Substitutions in an antibody Fv against an alphaproteobacterial glyoxalase

Target, a glyoxalase from Alphaproteobacteria (possibly one domain of it): MPNAKPTVTKFQGARLIPNLVYHDADEAIIWLDRAFGFTVLLRVEGEGGRIDHAQLVRGEMMIMLSSTRDDAYGKNFDTPKVAGISTQGAYIIVEDVAAAYERALAAGAQAIMPLRTQDYGGEGFTVSDPEGHIWSFGDYDPWV

Starting Fv, with heavy chain (HC) and light chain (LC) each numbered sequentially: VH: QVQLQQSGADLVRPGASVKLSCTASGFTYKYFRIHWVKQRPEQGLEWIGRISLYFGTIKYAPKFQDKATLTADTSSNTAYLQLSSLTSEDTAVYYCGRRTILDSWGQGTTLTVSS VL: DIVMTQSQKLMSTSVGDRVSITCKASQIVNIMLAWYQQKPGQSPKPLIYLASTRFTGVPDRFTGSGSGTDFTLTINNVQSDDLADYFCLQNYWYPLTFGAGTKLELK

This is the structural model for those sequences.
Amino acid sequence: MPNAKPTVTKFQGARLIPNLVYHDADEAIIWLDRAFGFTVLLRVEGEGGRIDHAQLVRGEMMIMLSSTRDDAYGKNFDTPKVAGISTQGAYIIVEDVAAAYERALAAGAQAIMPLRTQDYGGEGFTVSDPEGHIWSFGDYDPWV
Amino acid sequence: QVQLQQSGADLVRPGASVKLSCTASGFTYKYFRIHWVKQRPEQGLEWIGRISLYFGTIKYAPKFQDKATLTADTSSNTAYLQLSSLTSEDTAVYYCGRRTILDSWGQGTTLTVSS
Amino acid sequence: DIVMTQSQKLMSTSVGDRVSITCKASQIVNIMLAWYQQKPGQSPKPLIYLASTRFTGVPDRFTGSGSGTDFTLTINNVQSDDLADYFCLQNYWYPLTFGAGTKLELK
């Protein structure tokens, strides 16, 4: 369908949703709000105080997270802090990159790449969260 | 159901140190934090700090950073609060609590600092 | 440090009444606000977290509301067993901070 424009769908938000695991998912829910403005929409408590599923939103963006699991499915996932490295990160488009950077650092994010201007213009930074997940922010909008 | 069992009441002299314990049981998910809270009648509840039971990472409230030392023994699921250079201002009930939402509280340990 | 203010230190009520206890944060804490009940000689008992979510086993006559800086714990159809101290906790910013408490007693 080479000429079809995207139409407005029935979905009101992002269709790609990162799904992360945390050892201390309770703290992660609070921290991601404080650091990045992702506010809990849904929280499903599991047995023993684990988080079976959580959904955090910021505008039309969502992230999903859960506590780690020791079953066969869950052993495919762990945190970068335990694994020693991350194999992915998220890129979040924001208008005020400097304010986002200050907010992230005030919450205790660790800078991997401090706020700087980019070769292609604009600003960006990359931080890790307390369990080692990688988050990049910038005002570069690849859709425009 | 998660239970937090704290060590018994203690009477100590000024200048001494004391180590209070909090043992967790009845949980099925081990990756949680133990928080410590001080309660005095006229000063209310004050958060001291927390420790990740599994990973050992610690956060202190600034006013307790030179007073309190948090440790943990993962083999016994026990968190410890050590208080140093005790004064009458350390006379209080000390609670431990599980998770940042404090969904479980220990029974409290009464510490009396008296000459 | 975030100051949590419970402006009413003491509230008198009657069994069957509806009571509202307030808590105000000195800075925005979004919905990261919890409520606890404490009776003399006992440890605190959890009531509400995330501003409005009841802990398991808490009767539905306890409701929490609010976001940002202004929060309310409402007790409908007060029972004699509800006579206790009530305090809020913000767990958005470190250090965690508590309100000074509101004592609920019979008229």

All structures and binding outcomes here are computed, and none has been tested by experiment.

Variant 1. HC R33Q may render the binder more potent than the starting design at binding the target. In CDR-H1, HC Arg33 forms salt bridges with target Asp24 and Glu27, and the shorter, neutral glutamine hydrogen-bonds to both instead. HC Thr100 loses its hydrogen bond to target Glu27, and LC Leu50 loosens from target Val40. These contacts do not explain the gain, but a positive charge appears dispensable here. This variant becomes the working design.

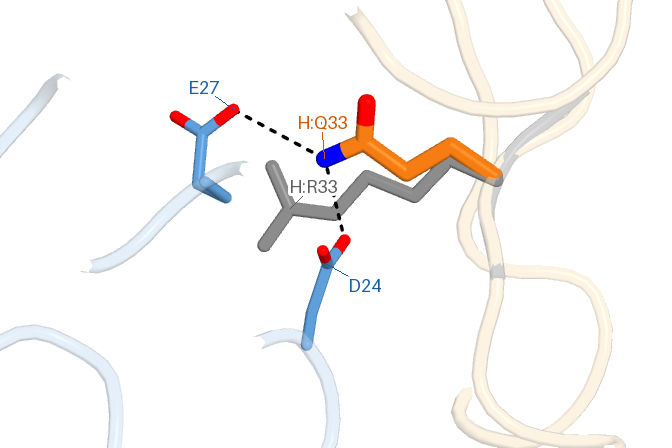
HC R33Q beside target Asp24 and Glu27, with the old side chain in gray, the new one in orange and target residues in blue. Each close-up shows one of several predicted models, with close polar atoms joined by dashes; the discussion ignores those that don't recur across predictions.

Variant 2. The variant combining HC R99T and LC Y92F is predicted to be a much worse binder than the working design. HC Arg99, in CDR-H3, forms salt bridges with target Asp26 and Glu45 and hydrogen-bonds to the Gly49 backbone. LC Tyr92, in CDR-L3, lies against the target helix at Asp33 and Arg34 and hydrogen-bonds to both. The variant has no reliable modeled position on the target, and the pair cannot show which substitution is responsible. Neither is kept.

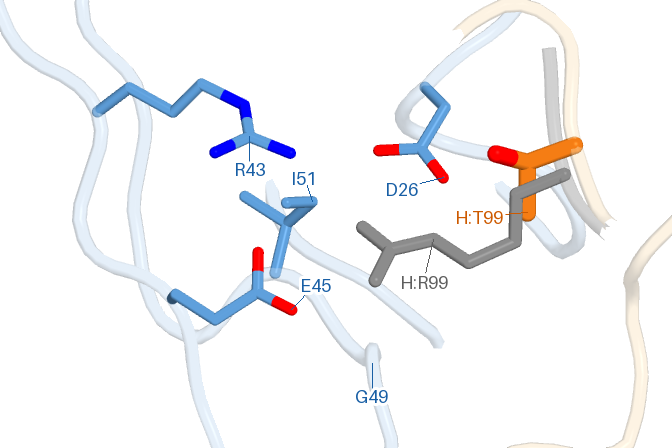
HC R99T, laid onto the earlier design's pose, with target Asp26, Arg43, Glu45, Gly49 and Ile51.

Variant 3. The call for LC Y92F alone is that predicted binding is sharply down. Again the complex cannot be modeled with confidence. Phenylalanine differs from tyrosine only in lacking the hydroxyl, so the hydrogen bond from that group to target Asp33 probably helps anchor the light chain. LC Tyr92 stays.

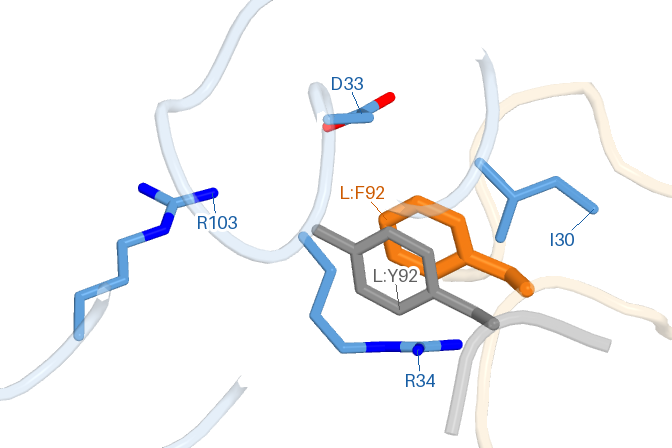
LC Y92F with target Ile30, Asp33, Arg34 and Arg103.

Variant 4. For this binder, HC Y54F together with HC F55D is predicted to help binding. In CDR-H2, HC Tyr54 has no lasting target contact, while HC Phe55 rests against target His23 and Val82. Afterward, HC Phe54 covers target His23 and Asp24, and HC Asp55 forms a salt bridge with target Lys81. The loop thus keeps a ring against the histidine and adds a charge pair. Either substitution may contribute, and both enter the working design.

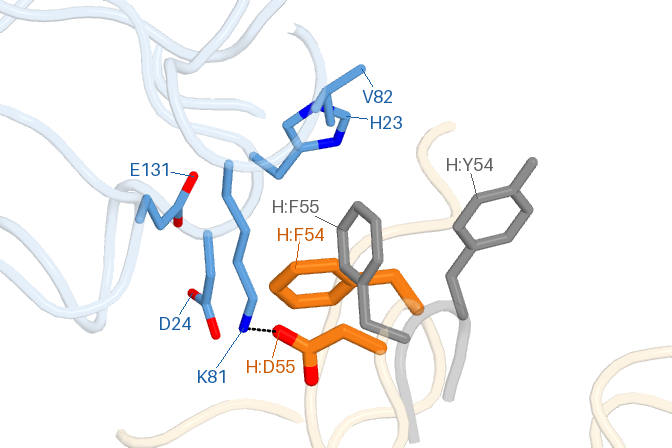
HC Y54F and HC F55D with target His23, Asp24, Lys81, Val82 and Glu131.

Variant 5. With HC R99S and LC Y92L, predicted binding deteriorates greatly relative to the working design. HC Ser99 only grazes target Asp26, without the arginine's salt bridges or its hold on target Gly49. LC Leu92 retains the packing against target Asp33 and Arg34 and the backbone hydrogen bond to Arg34. It cannot make the hydrogen bonds that the tyrosine now offers to target Asp33 and Arg103. Both polar losses plausibly matter, and the pair is dropped.

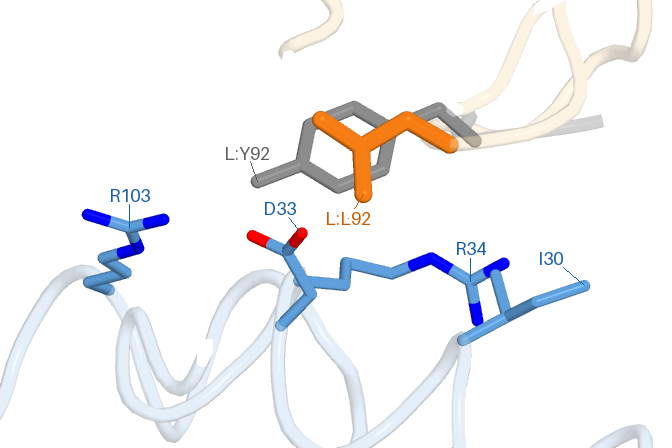
LC Y92L with target Ile30, Asp33, Arg34 and Arg103.

Variant 6. HC Y29S may render the binder far less potent than the working design. HC Tyr29, in CDR-H1, fits against target His23, Arg50 and Ser67, hydrogen-bonding to Thr68 and the His23 backbone. Serine keeps only the contact with target Arg50, and HC Phe54 also loses touch with target Asp24. Serine has a hydroxyl too, but probably needs the ring's reach and surface to serve this site. The tyrosine is retained.

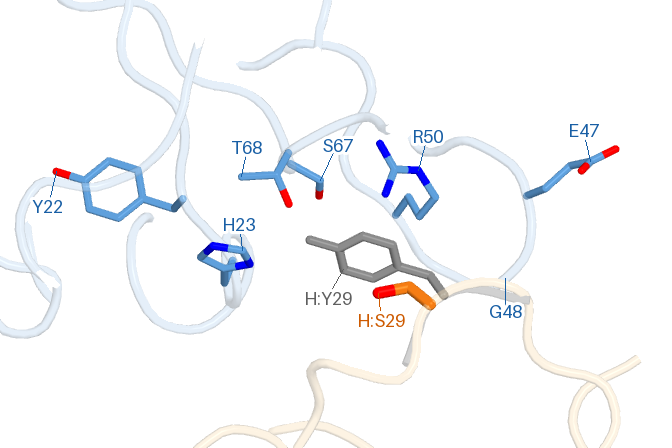
HC Y29S with target Tyr22, His23, Glu47, Gly48, Arg50, Ser67 and Thr68.

Variant 7. The LC Y92W variant is expected to be a far worse binder than the working design. No dependable binding arrangement emerges. Tryptophan is aromatic and can donate a hydrogen bond, but it is bulkier and its donor sits elsewhere, so it likely cannot reproduce the tyrosine's bonds to target Asp33 and Arg103. It is set aside.

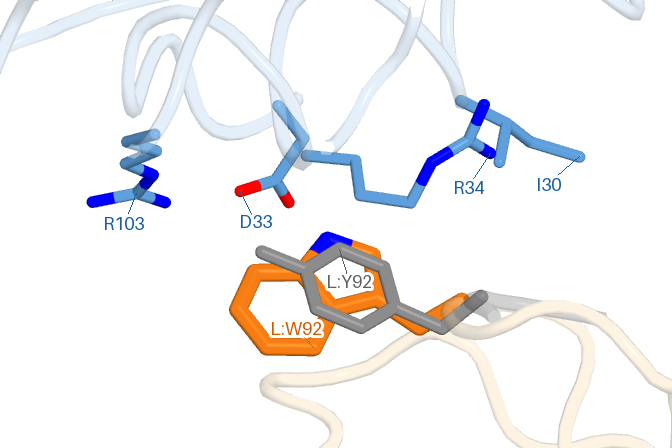
LC Y92W with target Ile30, Asp33, Arg34 and Arg103.

Variant 8. For HC Y31S with HC R99Y, the call is that computed binding is steeply down. In CDR-H1, HC Ser31 still touches target His23, as the tyrosine does. HC Tyr99 lies against target Asp26 and keeps the hydrogen bond to the Gly49 backbone, but forms no salt bridges. The binder shifts on the target, and HC Tyr29 comes away from target His23. The lost charge is a plausible cause, though the substitutions are not separated. Neither is carried forward.

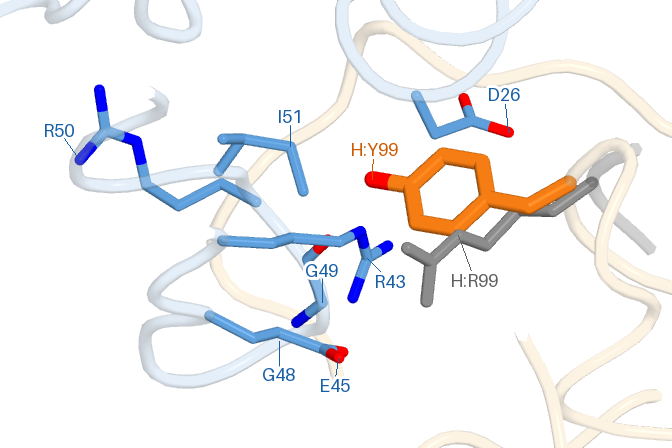
HC R99Y with target Asp26, Arg43, Glu45, Gly48, Gly49, Arg50 and Ile51.

Variant 9. In the model, LC L50W helps binding. LC Leu50, in CDR-L2, only brushes target Val40 and Arg43, whereas tryptophan packs against both and against Ile29. Nearby, LC Tyr49 gains packing and a hydrogen bond with target Glu45, and LC Thr53 hydrogen-bonds to target Arg43. Like-charge approaches also disappear, between HC Arg99 and target Arg43 and between HC Asp103 and target Glu45. The broad ring seems to fill space that leucine leaves open, and it joins the working design.

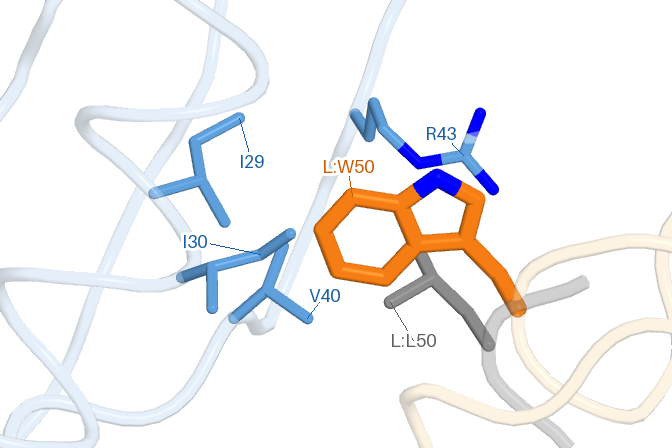
LC L50W with target Ile29, Ile30, Val40 and Arg43.

Variant 10. With HC F54I and LC Y92V, expected binding deteriorates markedly against the working design. Branched aliphatic side chains replace the HC ring against target His23 and Asp24 and the LC ring against target Asp33 and Arg34. The resulting placement is too uncertain to read contacts from. Losing LC Tyr92 could be enough, judging by variants 3 and 7, so the effect of HC Ile54 remains unknown. Both are discarded.

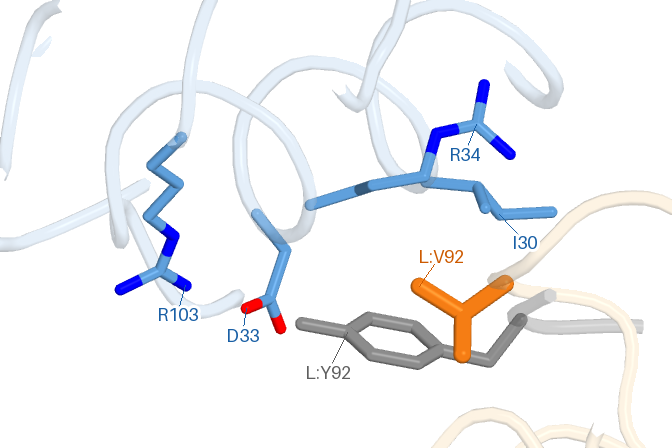
LC Y92V with target Ile30, Asp33, Arg34 and Arg103.

Variant 11. HC Y31F with HC R99T may leave the binder much less potent than the working design. HC Phe31 preserves the contact with target His23, but HC Thr99 scarcely reaches target Asp26 and loses the salt bridges. HC Arg98 releases the target Gly48 backbone, and LC Tyr49 leaves target Glu45, which again lies near the like-charged HC Asp103. The contacts point toward HC position 99, without isolating it. The working design stands.

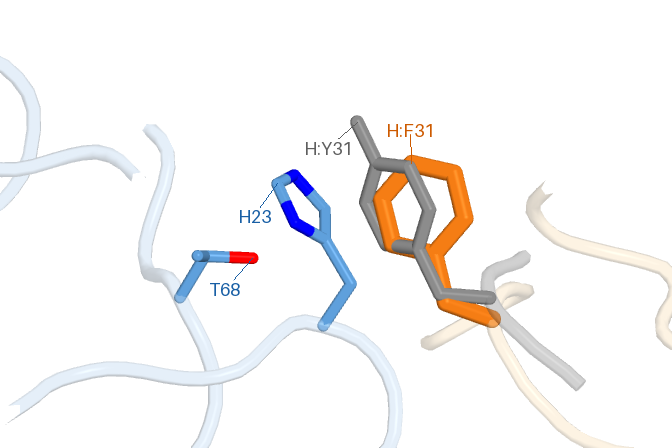
HC Y31F with target His23 and Thr68.

Variant 12. The variant carrying HC T100S and LC W93Y is predicted to be a better binder than the working design. In CDR-H3, HC Thr100 only skims target Asp26, Glu27 and Ile30, while serine hydrogen-bonds to Glu27 through both side chain and backbone. Shedding the methyl group may allow a closer approach. In CDR-L3, LC Tyr93 rests against target Arg34 as the tryptophan does. The gain comes even though HC Arg99 gives up its bonds to target Glu45 and Gly49, and HC Gln33 trades its bond to target Asp24 for packing against Glu27. Credit cannot be divided, and both substitutions are adopted.

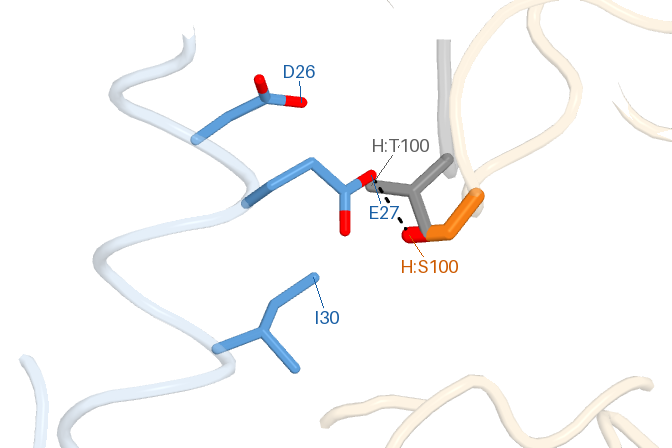
HC T100S with target Asp26, Glu27 and Ile30.

Variant 13. The call on HC Y31F with HC R98Y is that modeled binding is far down. HC Phe31 again stays against target His23. HC Arg98, in CDR-H3, hydrogen-bonds to the target Gly48 backbone, whereas tyrosine makes only glancing contact with that loop. HC Arg99 loses its packing against target Gly49 and approaches the like-charged Arg43, and HC Ser100 loses its backbone bond to target Glu27. This suggests a disturbed CDR-H3, although HC Y31F may contribute. Neither is kept.

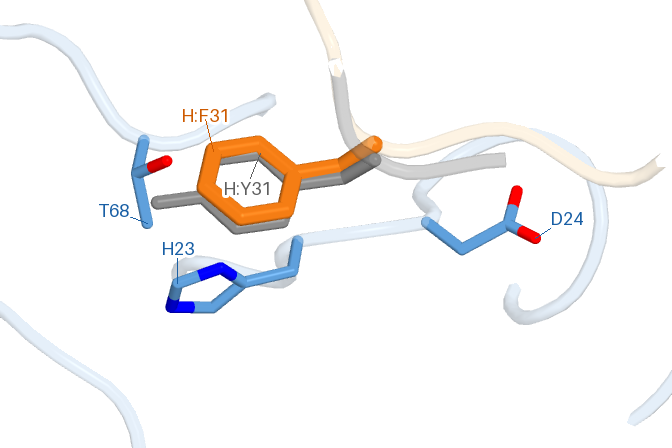
HC Y31F with target His23, Asp24 and Thr68.

Variant 14. HC R98N alone is predicted to hinder binding. The hydrogen bond to the target Gly48 backbone disappears, and asparagine finds no stable contact in its place. A glycine-rich loop offers mainly backbone atoms, which the long arginine can reach and the shorter amide apparently cannot. HC Arg98 remains.

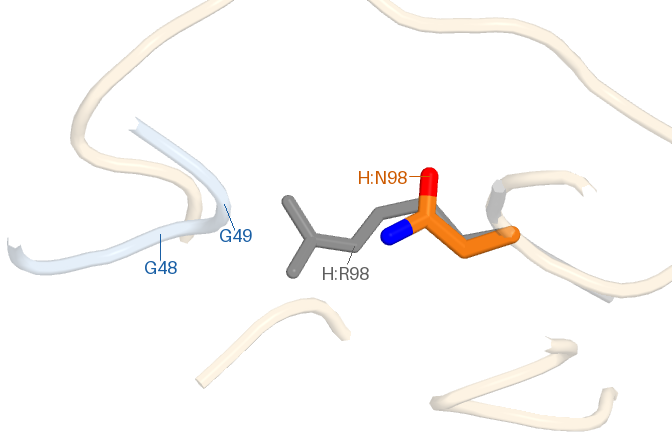
HC R98N with target Gly48 and Gly49.

Variant 15. With HC R99A, predicted binding deteriorates severely relative to the working design. Alanine loses the salt bridge to target Asp26 and the packing against Gly49, and makes no persistent contact. HC Arg98 also lets go of target Gly48, and LC Tyr49 of target Glu45. This single substitution suggests that the arginine both supplies a charge pair and steadies neighboring contacts, consistent with the earlier threonine, serine and tyrosine variants. The arginine stays.

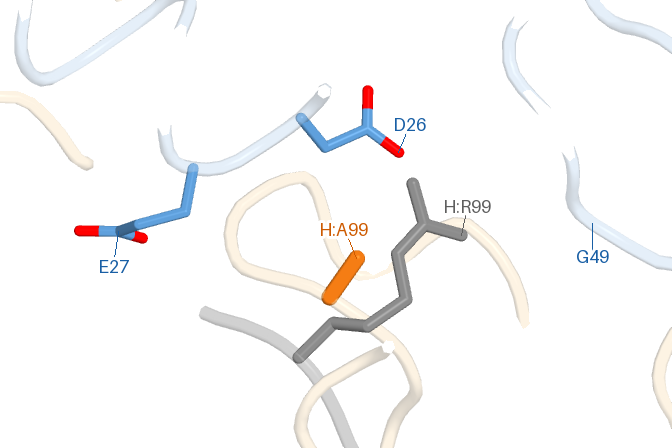
HC R99A with target Asp26, Glu27 and Gly49.

The best design overall is variant 12, which carries HC R33Q, Y54F, F55D and T100S with LC L50W and W93Y. Its interface is modeled with confidence, and it is predicted to bind far better than the starting design.

Final sequence: VH: QVQLQQSGADLVRPGASVKLSCTASGFTYKYFQIHWVKQRPEQGLEWIGRISLFDGTIKYAPKFQDKATLTADTSSNTAYLQLSSLTSEDTAVYYCGRRSILDSWGQGTTLTVSS VL: DIVMTQSQKLMSTSVGDRVSITCKASQIVNIMLAWYQQKPGQSPKPLIYWASTRFTGVPDRFTGSGSGTDFTLTINNVQSDDLADYFCLQNYYYPLTFGAGTKLELK

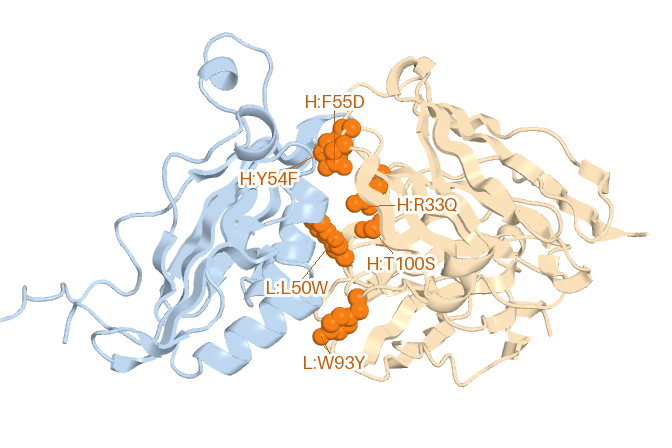
The final complex, with the target in pale blue, the binder in pale orange and the side chains that differ from the start as orange spheres.

For this target, the predictions favor three main anchors: LC Tyr92, with its hydroxyl at target Asp33 and Arg103; HC Tyr29, filling the site among target His23, Arg50, Ser67 and Thr68; and HC Arg99, pairing with target Asp26. HC Arg98 supports them with a long hydrogen-bond donor reaching the target Gly48 backbone.

Around these, the predictions favor a large aromatic at LC 50, against target Ile29 and Arg43, and neutral glutamine at HC 33, beside target Glu27. Other favored choices are supported only as pairs: HC Phe54 against target His23 with HC Asp55 facing target Lys81, and HC Ser100 bonding to target Glu27 with LC Tyr93 against target Arg34.

The predictions weigh against shortening or neutralizing either CDR-H3 arginine, shrinking HC Tyr29, and replacing LC Tyr92, even with another aromatic.